Fitting a nanobody to an acidic helical surface

How does a binder cover hydrophobic side chains without stranding the charged groups beside them? This site on a DUF6630 domain-containing protein from Pseudomonas poses that problem. Its helices and loops mix leucine and isoleucine with many aspartates and glutamates, which are costly to pull out of water unless they find polar partners.

The target sequence: MNPIDPLSFQRIITAHGNVEGAAYFDAEESLVHDVFADRIVFQTNYLDYRSYEVDLAEGSVRVRKTRLDNYSRGHKAQVIDDDMDDEDWAELGSLWQRLSHDLDTQEQGPQPDLAETLADLFDCLFDEARAQALIQNIPVPTGQWDWAWTQVESALTEANQLAGFEWKEWSSYGVDAVNALAPLRQLGIEIPAPERKAIDAINRANDWERALLQYFNAQLEAHDLKLLAIGTHFDEYQAFACLPMNGLGLINALEIMGRLGIVYKY

The starting binder, a 118-residue nanobody: EVQLVESGGGVVQPGGSLRLSCAASGFTISSFIVYWYRQAAGIERELIATITALGIIYYVDSVKGRFTISRDNSENTMYLQMNSLRAEDTGLYYCARPKSIWSDDDYWGQGTLVTVSS

This is the structural model for those sequences.
């Protein structure tokens, strides 16, 4: 019998999951399980590498037991689906109970509201004086889906840290727009216009957005700067932010952006 | 003003337990990456546990299974539950968070001393 309550599952992945998988250490089993934004993968120490992948499907918790076919005659081991038996359900129940209990006790109390979350983002993105000025002027949330993005876009633009251009104009107008940004101007950085061969190669790339960002970032990394495309899922227009490549500080800002519905690529 | 204040350190026998607290003021504990370091005498600080804003947790191998990081947002406090303590866990324990992305520095607490001795 499936031991996992859908509401508890949703709460855990919402509070603790991410796209790349948050690691949870199960001390009793000495195993690491992965908590994604949409699923949890429980690992085991079986020789066939069996795992339990748990997600929500149409409001119900779905469990997929998989293992490697160690006896395949082919050159590659194949992942095969397997049926859950009573021992599997009991094992999953124990894994789930420990994970959910530990994560529930690791994070208690209310999450910050939208305005508090935006204030914290400003504290990450700007020096103390600018952050304080921005925080004092955060308007009442309107309920609009882009409320947070509008504030962030305005703040970065006012600091001359955000450029806007259509991605197909990146190699000319975009280069000029990026070179005009305050972080580059203050350090005397000038990104050269790309050669035609580079333009053609980047424009033909399967992930051309990442490839064009890499053109800029290959040159910005030496100066501890990073160019990111940021915005919302609904924008055709791309905004490009130039921020310090500050390890944990940048990761912190990106996590808060995710909470606010701000998407990014770099 | 951002402040971090550690407490809960003390003297304990091997195999014992302690819970350290990191009380935060001037920021929201759940919005920031916060972490625990420890420093034994004559050794550089060692990062031992991290919790990110999204709740991603990392432990160094030497404390995995024995230490548990947690947060209480209503008290704006992070905790480190330390079980099965060993002599090598002796040291000064600090909590920290990053400053803005424009700074190379962190906000640090003053530390709390943990001594594991028989």
């Amino acid at each position: 019998m499936n031991p996992i309550d859908p509401l508890s599952f949703q709460r855990i992945i919402t509070a603790h999951g991410n796209v790349e998988g948050a690691a949870y250490f199960d001390a009793e089993e000495s195993l690491v399980h992965d908590v994604f934004a949409d699923r949890i993968v429980f690992q085991t120490n079986y020789l066939d590498y069996r795992s339990y992948e748990v997600d929500l499907a149409e409001g119900s918790v779905r469990v997929r037991k998989t293992r490697l076919d160690n006896y395949s005659r082919g050159h590659k081991a194949q992942v095969i689906d397997d049926d859950m038996d009573d021992e599997d359900w009991a094992e999953l129940g124990s894994l789930w109970q420990r994970l959910s209990h530990d994560l529930d006790t690791q994070e208690q109390g209310p999450q910050p509201d939208l305005a508090e979350t935006l204030a914290d983002l400003f504290d990450c993105l700007f020096d103390e004086a600018r952050a304080q000025a921005l925080i004092q002027n955060i308007p009442v949330p309107t309920g609009q889906w882009d409320w947070a993005w509008t504030q962030v876009e305005s703040a970065l633009t006012e600091a001359n840290q955000l450029a806007g251009f259509e991605w197909k104009e990146w190699s000319s107008y975009g280069v000029d727009a990026v070179n005009a940004l305050a972080p580059l101007r203050q350090l005397g950085i000038e990104i050269p216009a790309p050669e035609r061969k580079a333009i053609d190669a980047i424009n033909r790339a399967n992930d051309w957005e990442r490839a064009l960002l890499q053109y800029f970032n290959a040159q910005l990394e030496a100066h501890d700067l990073k160019l990111l495309a940021i915005g919302t899922h609904f924008d055709e227009y791309q905004a490009f932010a130039c921020l310090p490549m500050n390890g944990l500080g940048l990761i912190n800002a990106l996590e808060i952006m995710g909470r606010l519905g701000i998407v990014y690529k770099y | 003003e951002v402040q971090l204040v550690e407490s809960g350190g003390g003297v304990v026998q091997p195999g014992g337990s302690l819970r350290l607290s990191c009380a935060a003021s001037g920021f929201t504990i759940s919005s920031f990456i916060v972490y625990w370091y420890r420093q034994a005498a004559g050794i550089e600080r060692e990062l031992i546990a991290t919790i990110t804003a999204l709740g991603i947790i990392y432990y160094v191998d030497s404390v995995k299974g024995r230490f548990t990081i947690s947060r209480d947002n209503s008290e704006n406090t992070m905790y480190l539950q330390m079980n099965s303590l060993r002599a090598e866990d002796t040291g000064l324990y600090y909590c920290a968070r990053p400053k803005s992305i424009w700074s190379d520095d962190d906000y640090w607490g003053q530390g709390t001393l943990v001594t594991v001795s028989s």

All structures and binding outcomes here are computed predictions, with no experimental measurements behind them. Numbering runs sequentially along each chain and does not follow an antibody scheme. Each variant is a change to the current lead, meaning the best binder so far, and is compared with it.

1. The expected effect of Y59D on affinity is essentially none. Neither tyrosine nor aspartate at this CDR2 position makes lasting contact with the target, which probably explains the indifference. The starting design remains the current lead.

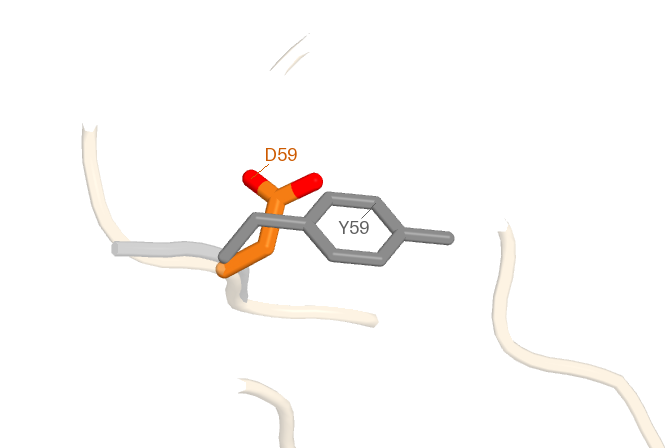
Y59D, with the old binder overlaid on the new pose, the old side chain gray and the new one orange; target residues, blue in close-ups, are too distant to appear. In every panel, a dashed line is a polar contact in that particular model; the discussion ignores those that don't recur across predictions.

2. In this binder, S100H is predicted to boost binding. The CDR3 serine only grazes the target, whereas histidine rests against target C124, F126 and D127. The larger ring plausibly fills space that serine leaves open, although binder W102 gives up its own contact with target F126. S100H is carried forward.

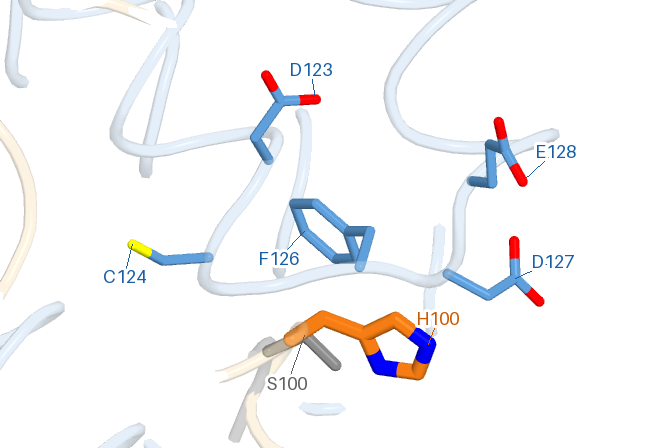
S100H beside target D123, C124, F126, D127 and E128.

3. In the modelled complex, the T52H variant binds more favorably than the current lead. Threonine in CDR2 already hydrogen-bonds to target E255. Histidine keeps that bond and also lies against the glutamate, suggesting a benefit from covering more surface while still giving the acid a partner. Binder H100 also gains a hydrogen bond to target E128. T52H is kept.

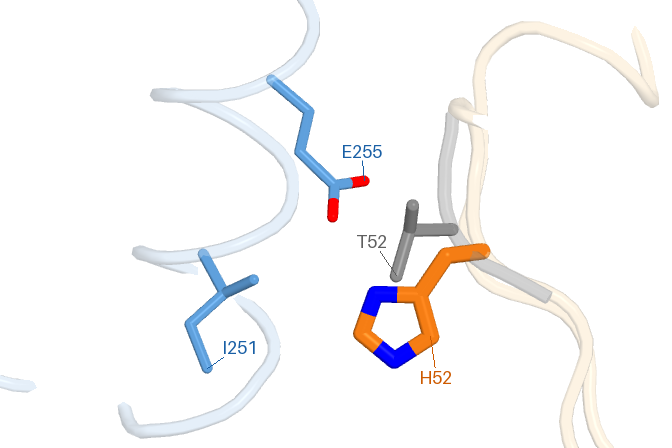
T52H with target I251 and E255.

4. A53V seems not to matter for predicted binding. Both residues use their CDR2 backbone to hydrogen-bond to target E255 and R259, and valine adds packing against those two and target I256. Losses in CDR3 may cancel the gain: binder H100 no longer bonds to target E128, and binder I101 stops packing against target C124. Alanine stays.

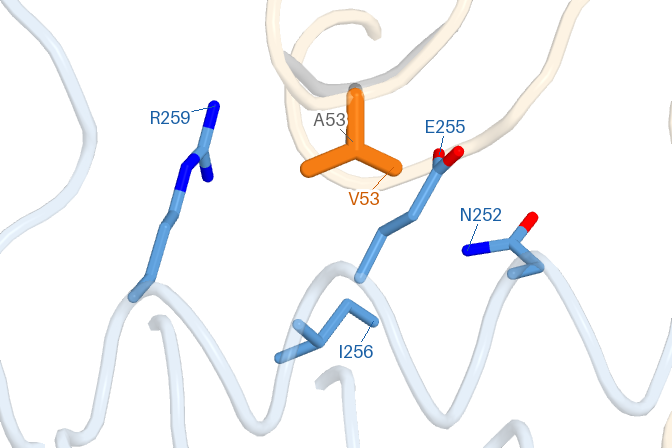
A53V near target N252, E255, I256 and R259, with the old binder overlaid on the new pose.

5. The computed effect of S30Q with I33L on affinity is detrimental. In CDR1, glutamine loses the backbone hydrogen bond that S30 makes to target R259. Leucine preserves isoleucine's contacts with target L248 and N252 but misses I251. Either change could be responsible, and neither is kept.

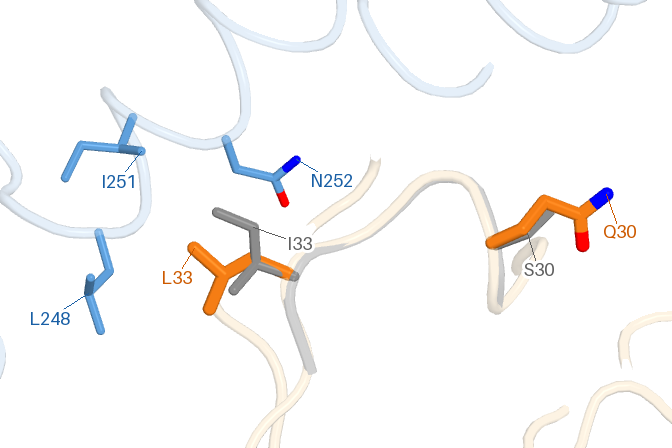
S30Q and I33L with target L248, I251 and N252, the old binder overlaid on the new pose.

6. In this binder, T28A with P98V is predicted to reduce binding. Alanine in CDR1 still touches target P112 but lacks threonine's hydroxyl and its hydrogen bond to target D120. In CDR3, proline only brushes target N252, while valine settles against target L248. The missing bond or the loss of proline's rigidity may outweigh that new packing. The current lead stands.

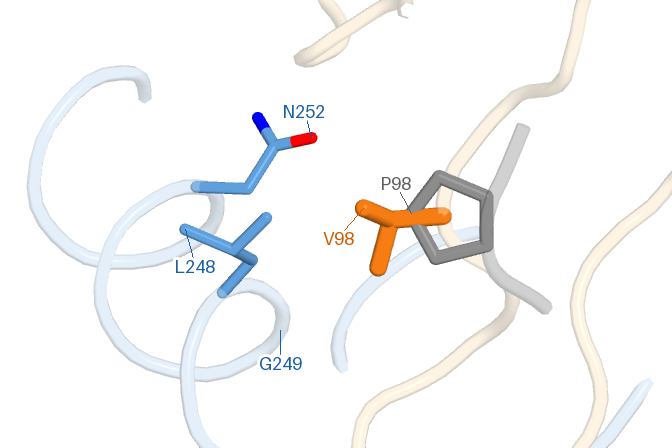
P98V with target L248, G249 and N252.

7. Modelled with the target, the variant carrying T28R and Y59M binds more favorably than the current lead. Arginine trades threonine's contacts with target P112 and D120 for salt bridges to target E116 and D120 and a hydrogen bond to T117. The pose shifts, and binder A53 and L54 lose contacts with target E255. A long, positive side chain suits this acidic helix, and position 59 still has no stable contact, so arginine is the likelier contributor, though it is not tested alone. Both changes are carried forward.

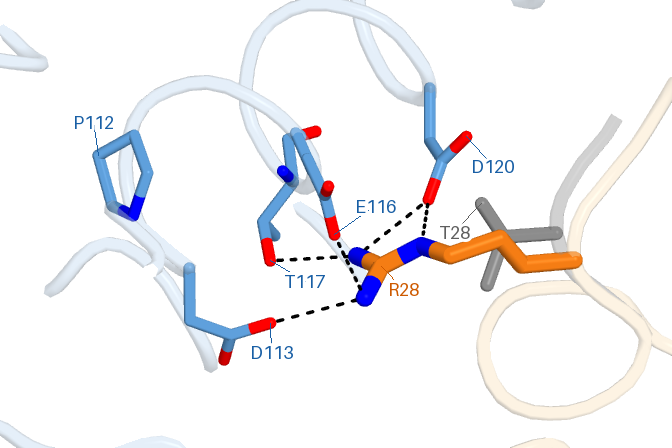
T28R among target P112, D113, E116, T117 and D120.

8. F32M with Y107N seems to hurt predicted binding. The CDR1 phenylalanine spans target D120, C124 and N252, while methionine scarcely reaches N252. In CDR3, asparagine loses the tyrosine's faint contact with target E128. The binder shifts, and its R28 loses the bond to target T117. Removing the F32 ring looks like the larger cost, although this pair cannot separate the two. Neither change is kept.

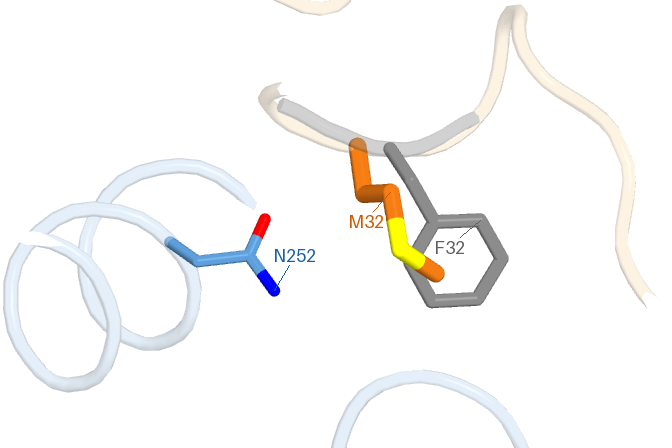
F32M beside target N252, with the old binder overlaid on the new pose.

9. The expected effect of S31Y with F32T on affinity is strongly detrimental. In CDR1, S31 hydrogen-bonds to target D120 and R259, and through its backbone to N252. Tyrosine manages only a backbone bond to R259. Threonine replaces the broad packing of F32 with a hydrogen bond to target N252. The pose moves, and binder R28 loses its salt bridge to target D120, suggesting that the pair unsettles much of the loop. Both changes are dropped.

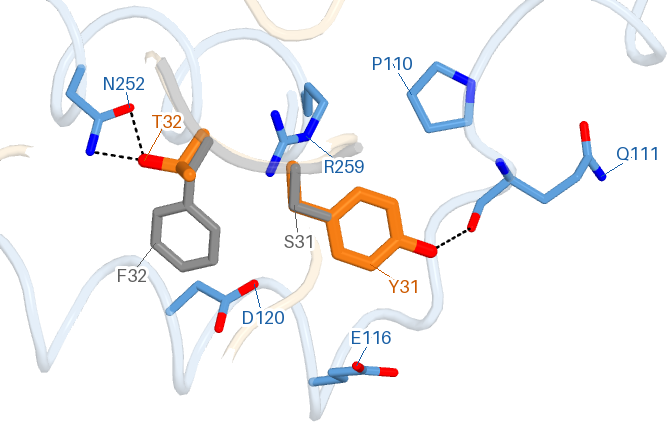
S31Y and F32T near target E116, D120, N252 and R259, with the old binder overlaid on the new pose.

10. In this binder, S31D with D104I is predicted to reduce binding sharply. No reliable pose emerges, so the new contacts are unknown. In the current lead, S31 bonds to target D120, while D104 in CDR3 has no persistent partner. Repulsion between the new aspartate and target D120 is a reasonable guess, but D104I could also disturb its own loop. The current lead is unchanged.

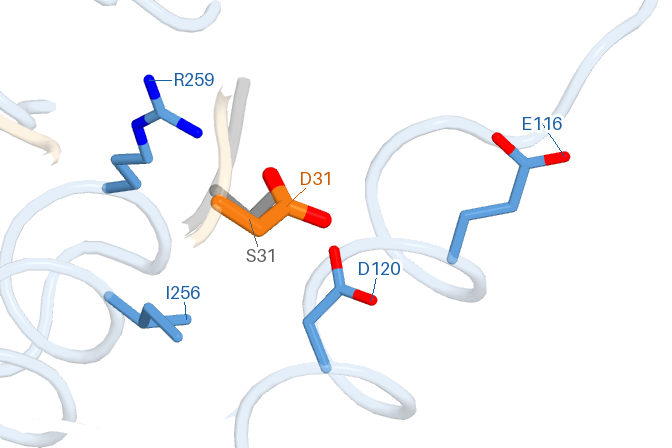
S31D, with the variant placed on the earlier design's pose beside target E116, D120, I256 and R259.

11. In the computed complex, the I101L variant binds less favorably than the current lead. This CDR3 isoleucine nestles among target L125, L243, P244 and G249, with backbone bonds to target C124 and N246. Leucine keeps all of these and adds target L250, so the local contacts do not explain the result. Elsewhere, binder S30 loses its bond to target R259, while binder R97 gains a salt bridge to target D123. Isoleucine stays.

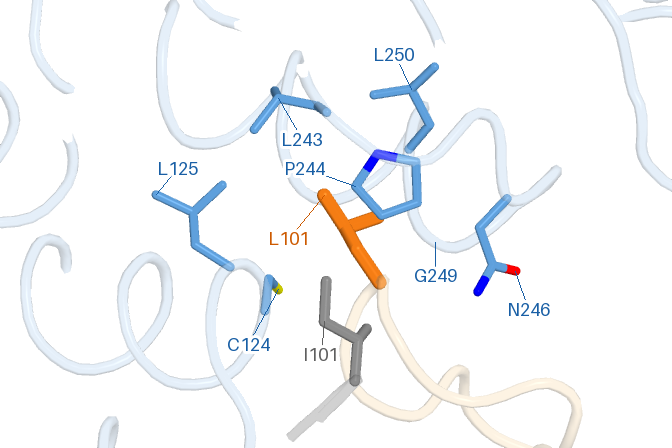
I101L among target C124, L125, L243, P244, N246, G249 and L250.

12. F32V appears to weaken predicted binding. Valine still touches target N252 but loses D120 and C124, and nearby binder R28 and S30 lose hydrogen bonds. This single change isolates position 32 and suggests that being hydrophobic is not enough. Like methionine and threonine, valine fails to span both target helices as the ring does. Phenylalanine stays.

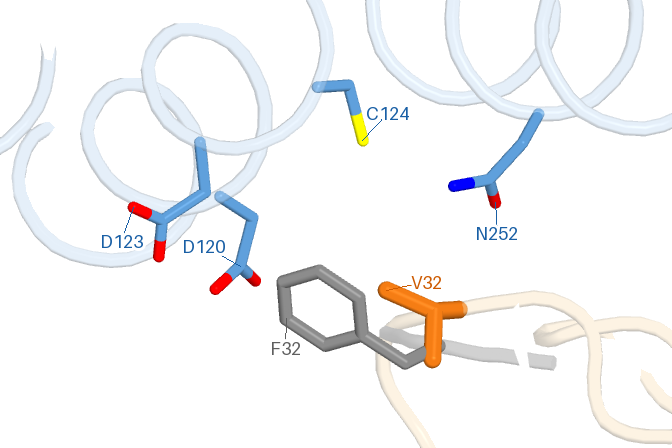
F32V with target D120, D123, C124 and N252, the old binder overlaid on the new pose.

13. The predicted effect of I101W with S103L on affinity is severely detrimental. Tryptophan reaches target L250, A253 and M257 but gives up P244, G249 and the backbone bond to N246. Leucine loses the backbone bond from S103 to that same asparagine. The pose shifts, and binder W102 loses its bond to target L125. The added bulk may pull CDR3 out of register. Neither change is kept.

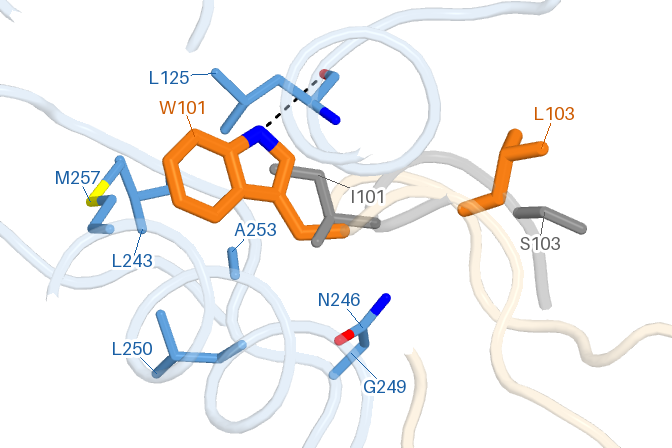
I101W and S103L with target L125, L243, N246, G249, L250, A253 and M257.

14. In this binder, R28Y with D104K is not expected to alter binding appreciably. Tyrosine gives up arginine's salt bridges and, in a shifted pose, lies along target P110, Q111 and P112. Lysine at 104, like aspartate, finds no lasting partner. The new packing may replace the salt bridges, or lysine's charge may compensate at a distance. The current lead stays.

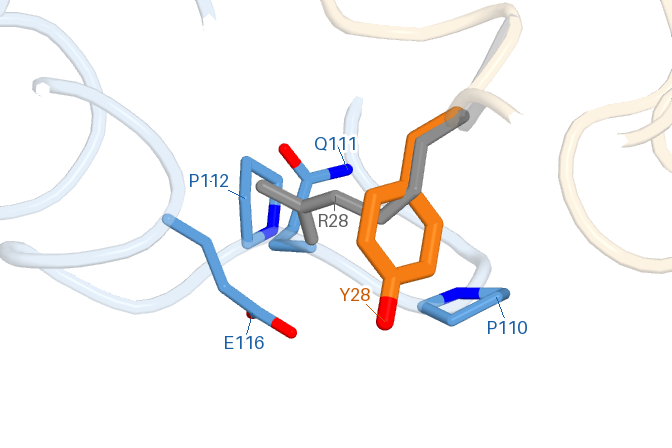
R28Y near target P110, Q111, P112 and E116, with the old binder overlaid on the new pose.

The best design overall is variant 7, which carries T28R, T52H, Y59M and S100H. It is predicted to bind far better than the start, and its interface is modelled with confidence.

Its sequence: EVQLVESGGGVVQPGGSLRLSCAASGFRISSFIVYWYRQAAGIERELIATIHALGIIYMVDSVKGRFTISRDNSENTMYLQMNSLRAEDTGLYYCARPKHIWSDDDYWGQGTLVTVSS

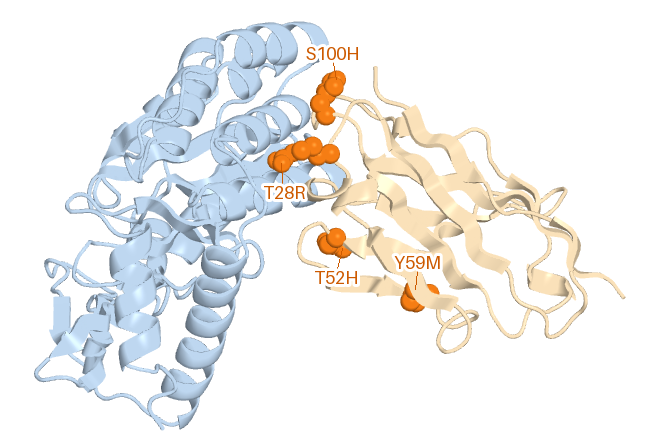
The whole final complex, with the target pale blue, the binder pale orange and side chains that differ from the start as orange spheres.

The predictions favor a binder that grips this target mainly through CDR1 and CDR3. In CDR1, that means a small, polar serine at 31 and an aromatic ring at 32, both bridging target D120 and N252, with isoleucine at 33 against target L248 and I251. Arginine at 28 suits the acidic helix, though tyrosine does about as well when paired with D104K. In CDR3, they favor isoleucine at 101 in the hydrophobic pocket, with the hydrogen bonds of binder W102 and S103 intact. Histidines at 100 and at CDR2 position 52 add packing beside the target's acids, while position 59 appears tolerant. The predictions argue against replacing binder F32 or I101, even with other hydrophobic residues, and, on the less direct evidence of paired changes, against bulk or negative charge at 31.